Researcher: A histidine stands out on one of the helices at this site. What protein does it belong to, and what is the binder?

Modeller: The target is L-iditol 2-dehydrogenase from Pseudomonadota, and the binder is a nanobody. All structures and binding outcomes here are computed predictions, with nothing measured at the bench.

Researcher: The target sequence is: MKLKHKVAIVTGAAGGIGLAVARRYLAEGARCLLVDLRLSPELQALAGGPDADNTALLAADIGKRDDIEHIVRAATERFGRVDILYNNAALFDLAPLLEASWDSYERLFAVNVKGMFFLMQVAARQMAAQGEGGKIINLSSQAGRRGEALVAHYCASKAAVISYTQSAALALAPHGINVNAIAPGVVDTPMWDQVDAQFARYEGLGPGEKKRRVGAAVPLGRMGRPEDLCGAAVFLASADADYITAQTLNVDGGNWMS

The starting nanobody is: QVQLVESGGGLVQAGGSLRLSCAASGRTSGVDEWGWFRQAQGKEREFVATIEVSGGSTYYTNSVKGRFTISRDDATNTVYLQMNSLKPEDTAIYYCAATVVRRFPGGKARLILYYWGQGTQVTVSS

With each chain numbered sequentially, how do they meet?

Modeller: The nanobody's CDR3 loop lies against that histidine, H70, and pairs backbone to backbone with the target strand from L57 to A59. Framework residues reach the target's R23, A47 and G48. Each variant is compared with the baseline, the best design so far.

Researcher: What does F104S/G106H in CDR3 do?

Modeller: Predicted binding is far weaker, with no reliable placement on the target. The binder's F104 rests against the target's H70, R73 and A74, while G106 only grazes D66 and H70. Serine probably leaves that patch uncovered, though histidine may also strain the loop.

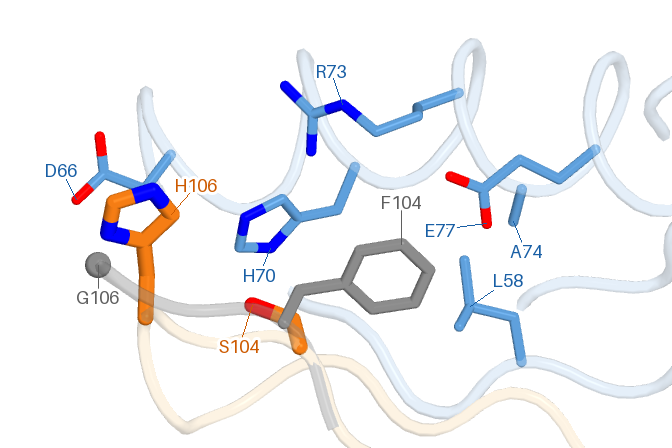
F104S/G106H near target D66, H70, R73 and A74, with old side chains gray, new ones orange and target residues blue. Dashes in these pictures mark polar contacts in a single prediction; the text goes by what most predictions agree on, which may be fewer bonds.

Researcher: And R102N/L111V in the same loop?

Modeller: It underperforms badly in silico, and the complex becomes uncertain. Asparagine cannot keep R102's salt bridge to target E77, although it removes a like charge near R73. Valine may be too short to reach target L58 as L111 does. Either swap could be responsible.

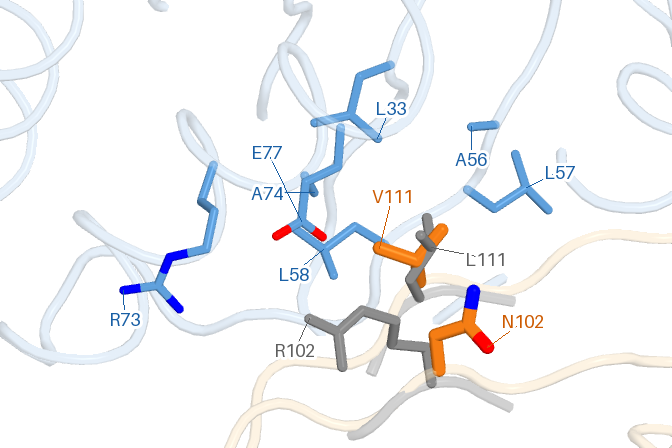
R102N/L111V with target L58, R73 and E77.

Researcher: How does P105L/A109P fare?

Modeller: Computed binding goes down sharply, leaving no dependable pose. In the baseline, the backbones of P105 and A109 hydrogen-bond to target H70 and D67 respectively, and A109 nestles against H70. Proline lacks a backbone NH, and relocating it may reshape the loop.

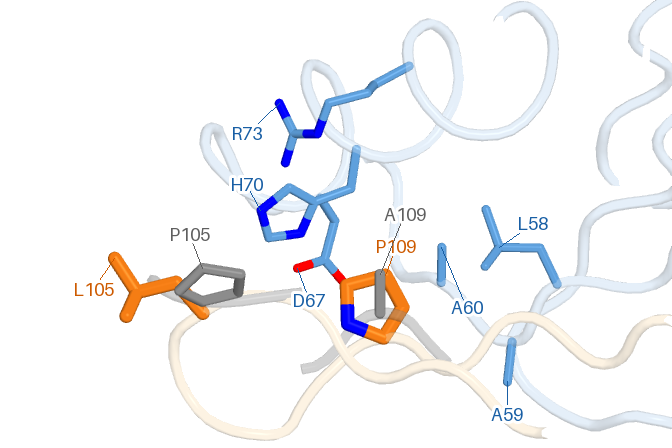
P105L/A109P with target D67 and H70.

Researcher: What about P105T/R110M?

Modeller: The modelled interface deteriorates. T105 keeps the backbone bond to target H70, and M110 both pairs with and leans on target A59, as arginine does. The contacts don't explain the drop.

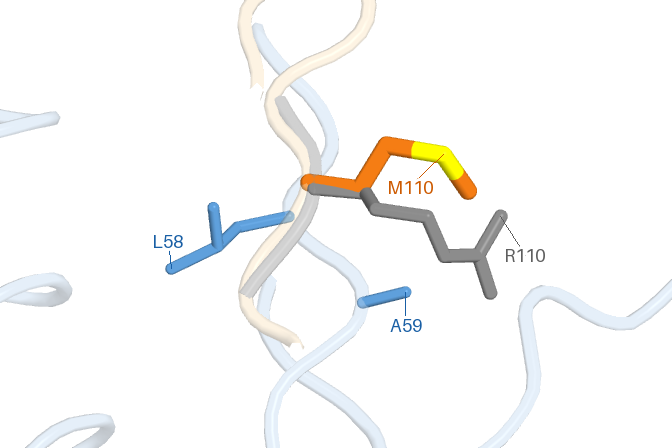
R110M with target L58 and A59.

Researcher: And R110K/I112M?

Modeller: This variant is predicted to bind more weakly. Backbone pairing with the target strand survives, but K110 no longer rests on A59. M112 retains isoleucine's contact with target L39 and adds one with L57. The lost packing or methionine's flexibility might be the cost.

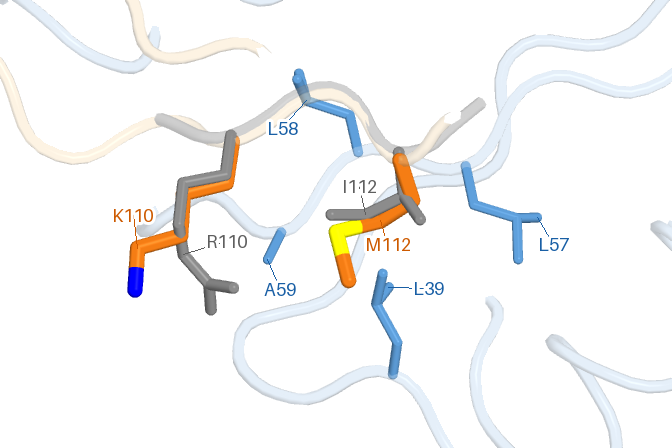
R110K/I112M with target L39, L57 and A59.

Researcher: What happens with F104D/A109M?

Modeller: Predicted binding is much weaker, and no convincing complex emerges. Aspartate puts a charge where phenylalanine covers target H70, R73 and A74. Methionine adds bulk where alanine sits close to H70 and bonds to D67. Both changes are plausible culprits.

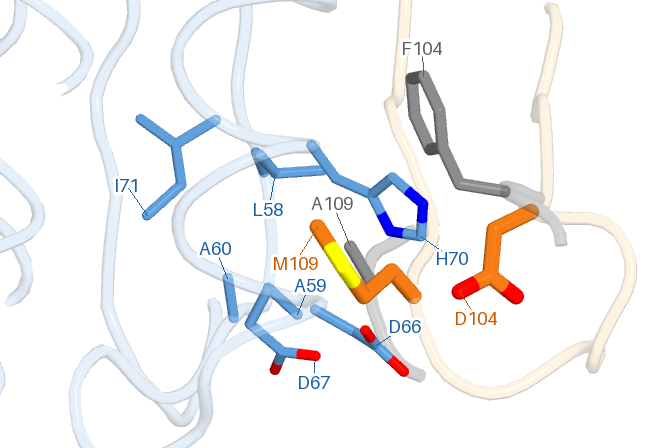
F104D/A109M with target D67 and H70.

Researcher: What does T99V/K108S give?

Modeller: It outperforms the baseline in silico and replaces it. K108 bonds to target D67 only through its backbone. Serine keeps that bond and adds side-chain hydrogen bonds to K64 and D67, suggesting that a short hydroxyl suits this polar pocket. Neither residue at 99 touches the target steadily, but the binder's Y114 gains a hydrogen bond to target Q44, so the credit cannot be assigned.

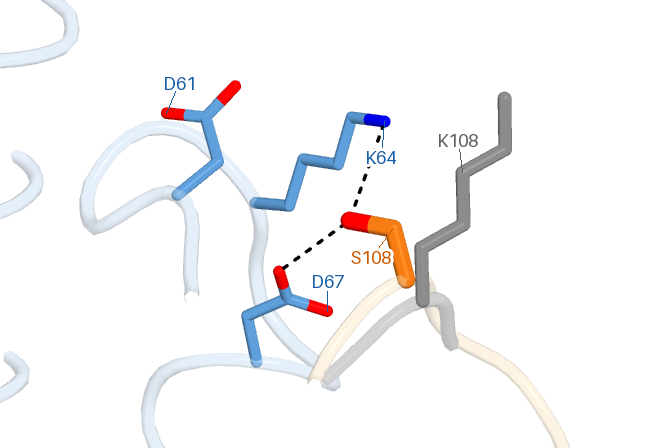
K108S with target D61, K64 and D67.

Researcher: How about R110Y/L111F?

Modeller: The modelled interface deteriorates severely, with no trustworthy binding position. R110 and L111 lie along the target's A59 and L58. Aromatic rings here may crowd the strand and disturb the backbone pairing.

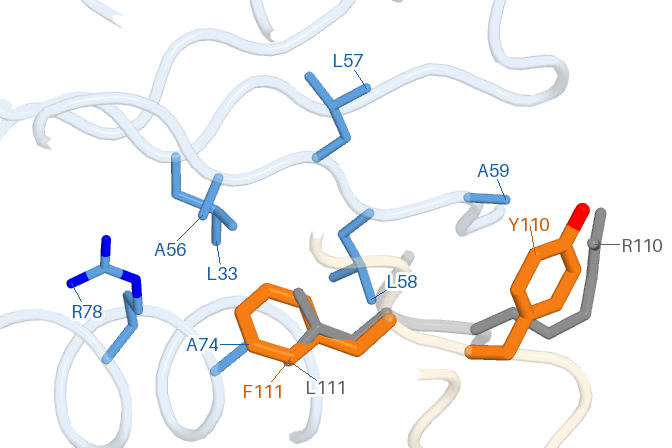
R110Y/L111F with target L57, L58 and A59.

Researcher: And P105G/R110Q?

Modeller: Computed binding is essentially unchanged, so the baseline stays. The backbone bonds to target H70 and A59 persist, though Q110 loses arginine's packing against A59. Meanwhile the binder's G107 gains a backbone bond to target D66, and A109 settles against D67. Gains and losses may cancel.

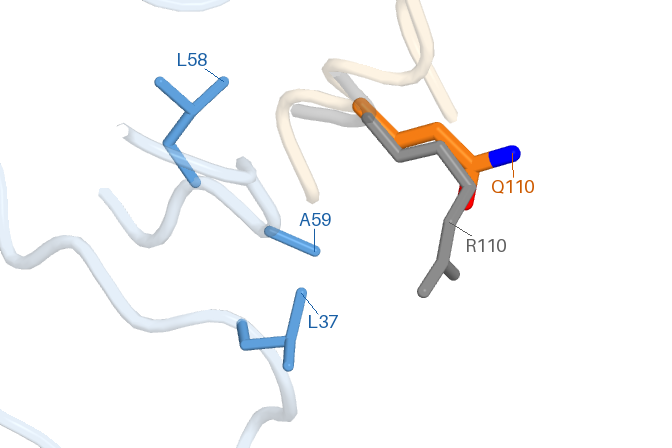
R110Q with target L37, L58 and A59.

Researcher: What about I112L/Y114I, toward the end of CDR3?

Modeller: Predicted binding is stronger, and both swaps carry forward. L112 keeps the contact with target L39 and the backbone bond to L57, and also reaches Q44. I114 lies against Q44, giving up tyrosine's hydrogen bond there and its contact with target A47. In the framework, F37 now meets target Q44 and A45, and F47 meets target P41, while the R102 salt bridge to target E77 disappears. The smaller residue at 114 may let the framework approach this helix.

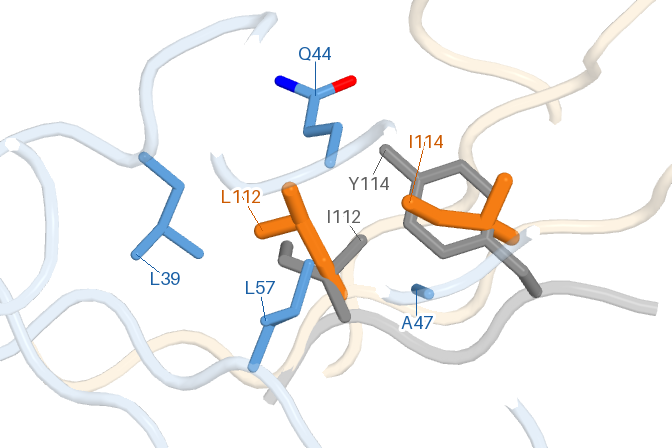
I112L/Y114I with target L39, Q44, A47 and L57.

Researcher: How does E33Q/G106R do, pairing a CDR1 swap with one in CDR3?

Modeller: Computed binding goes up, making this the new baseline. E33 only skims target Q44, whereas Q33 hydrogen-bonds to it. R106 reaches much further than glycine, lying along target D66 with a salt bridge and bonding to H70 through its backbone. The binder's P105 loses its own bond to H70, and F104 leaves target R73. An amide suits Q44 and a positive charge suits D66, so either swap could be helping.

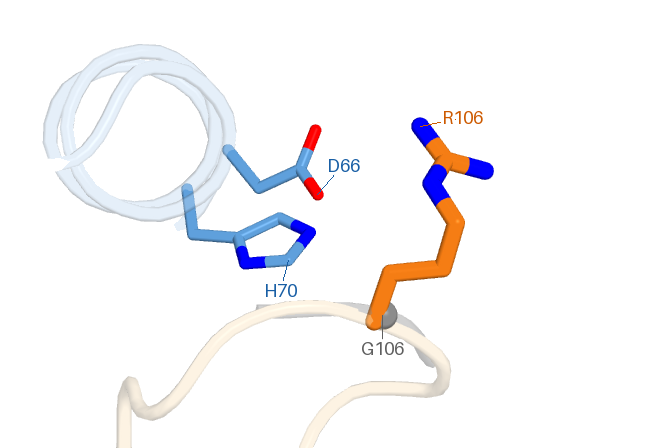
G106R with target D66 and H70.

Researcher: And G107D/A109L?

Modeller: It is predicted to bind far more weakly, with no settled pose. G107 sits at the fringe of target D66 and D67, which would probably repel an aspartate. Leucine may also overfill alanine's space beside H70.

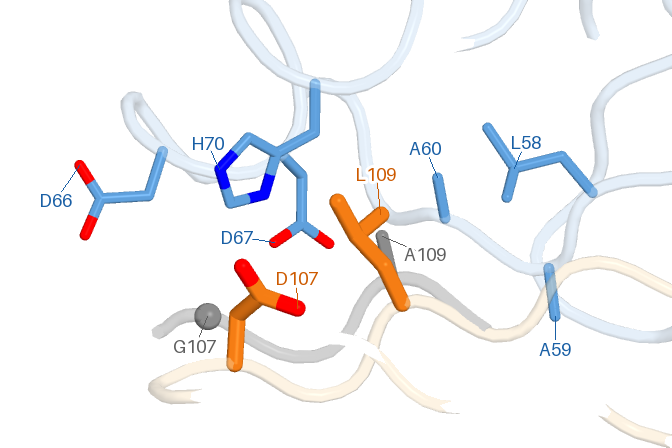
G107D/A109L with target D66, D67 and H70.

Researcher: What about L112I alone, restoring the starting residue?

Modeller: It underperforms in silico. Isoleucine keeps the L39 contact and the backbone bond, but leans on target L57 instead of Q44. This isolates a preference for leucine, probably because branching farther from the backbone lets it reach the target helix.

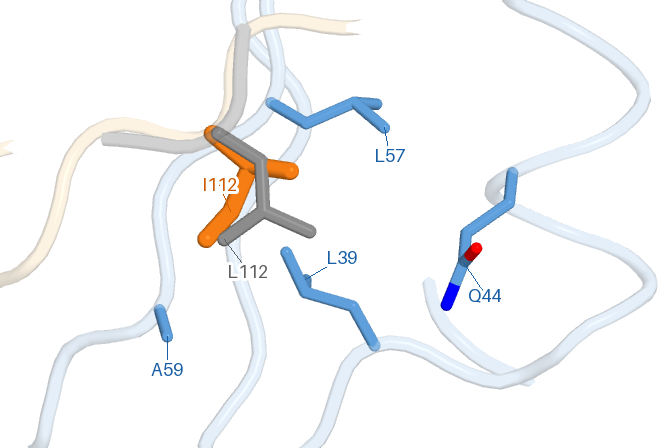
L112I with target L39, Q44 and L57.

Researcher: And V99P/L112I together?

Modeller: Predicted binding is weaker. Isoleucine again trades target Q44 for L57. V99 hardly meets Q44, while P99 touches target L39, and I114 gains contact with L57. The binder's Q33, however, loses its hydrogen bond to Q44. These shifts toward L39 and L57 apparently don't compensate.

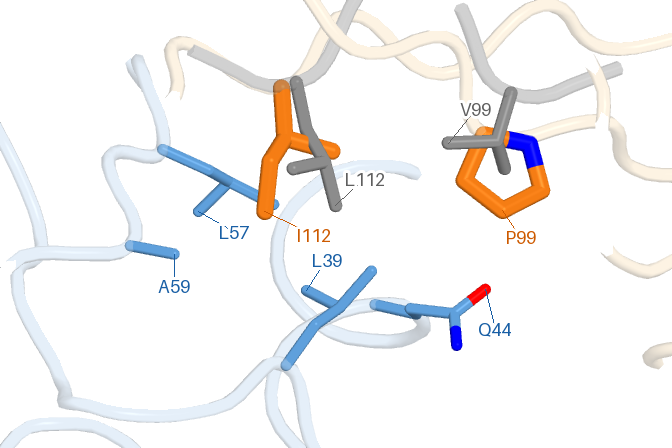
V99P/L112I with target L39, Q44 and L57.

Researcher: What does R106L/A109F do?

Modeller: Computed binding goes down steeply, and the nanobody's placement becomes unreliable. Leucine cannot form R106's salt bridge to target D66, and phenylalanine is probably too large for A109's spot against H70 and D67. The effects cannot be separated.

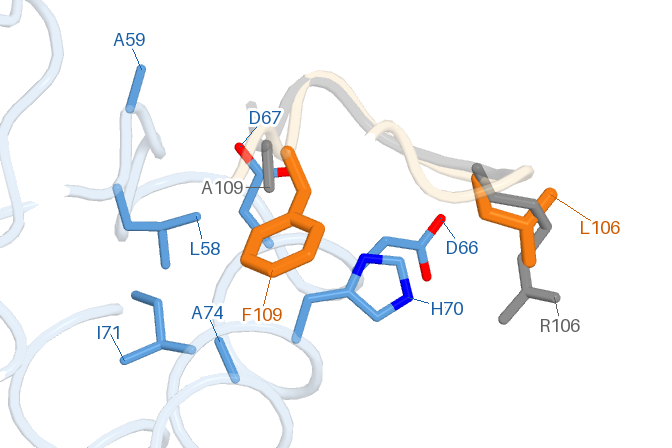
R106L/A109F with target D66, D67 and H70.

Researcher: How does F104L fare?

Modeller: The modelled interface improves, and the swap is kept. By now F104 touches target L58 and H70, and leucine retains only H70. The binder's P105 regains its backbone bond to H70, while R106 loses its salt bridge to D66 but still lies against it. A smaller hydrophobic side chain may let the loop seat better around the histidine.

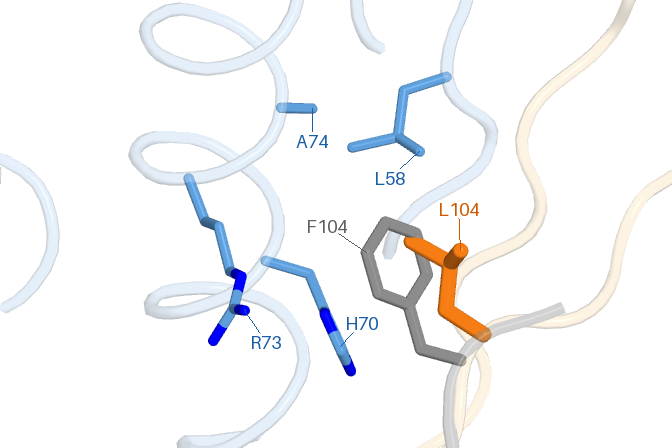
F104L with target L58, H70, R73 and A74.

Researcher: Which design is best overall?

Modeller: That variant, carrying E33Q/T99V/F104L/G106R/K108S/I112L/Y114I. It is predicted to bind far more tightly than the start, with a confidently modelled interface.

Its sequence is: QVQLVESGGGLVQAGGSLRLSCAASGRTSGVDQWGWFRQAQGKEREFVATIEVSGGSTYYTNSVKGRFTISRDDATNTVYLQMNSLKPEDTAIYYCAAVVVRRLPRGSARLLLIYWGQGTQVTVSS

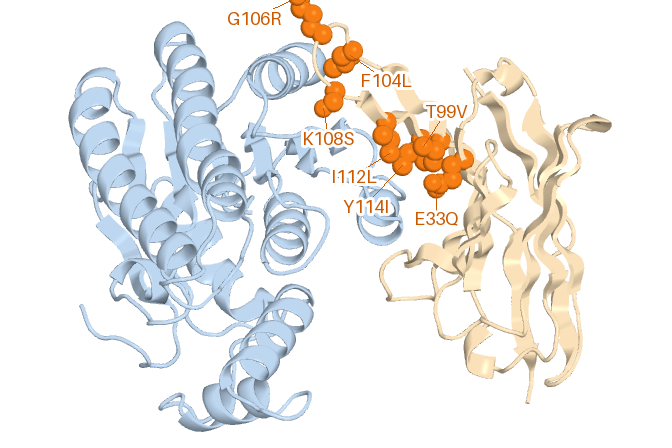
The whole final complex, with the target pale blue, the binder pale orange and side chains that differ from the start as orange spheres.

Researcher: So what does this target want from a binder?

Modeller: The predictions favor a CDR3 that wraps H70 and pairs with the target strand through binder positions 110 and 112. The clearest preferences, each isolated by a single swap, are leucine over phenylalanine at 104 and leucine over isoleucine at 112.

The other evidence comes from paired swaps. Facing the target's K64, D66 and D67, the predictions favor serine at 108, arginine at 106 and a small alanine at 109. Along the strand, they support keeping leucine at 111 and arginine at 110, where glutamine may be tolerated. Around the target's Q44 helix, they favor glutamine at 33 and isoleucine at 114, with the binder's F37 and F47 close in.

They argue against small polar or acidic residues at 104, an acid at 107, and aromatics at 110 and 111. Proline or added bulk at 109 looks especially risky: every variant that replaces this alanine is predicted to bind far more weakly, though always alongside another swap.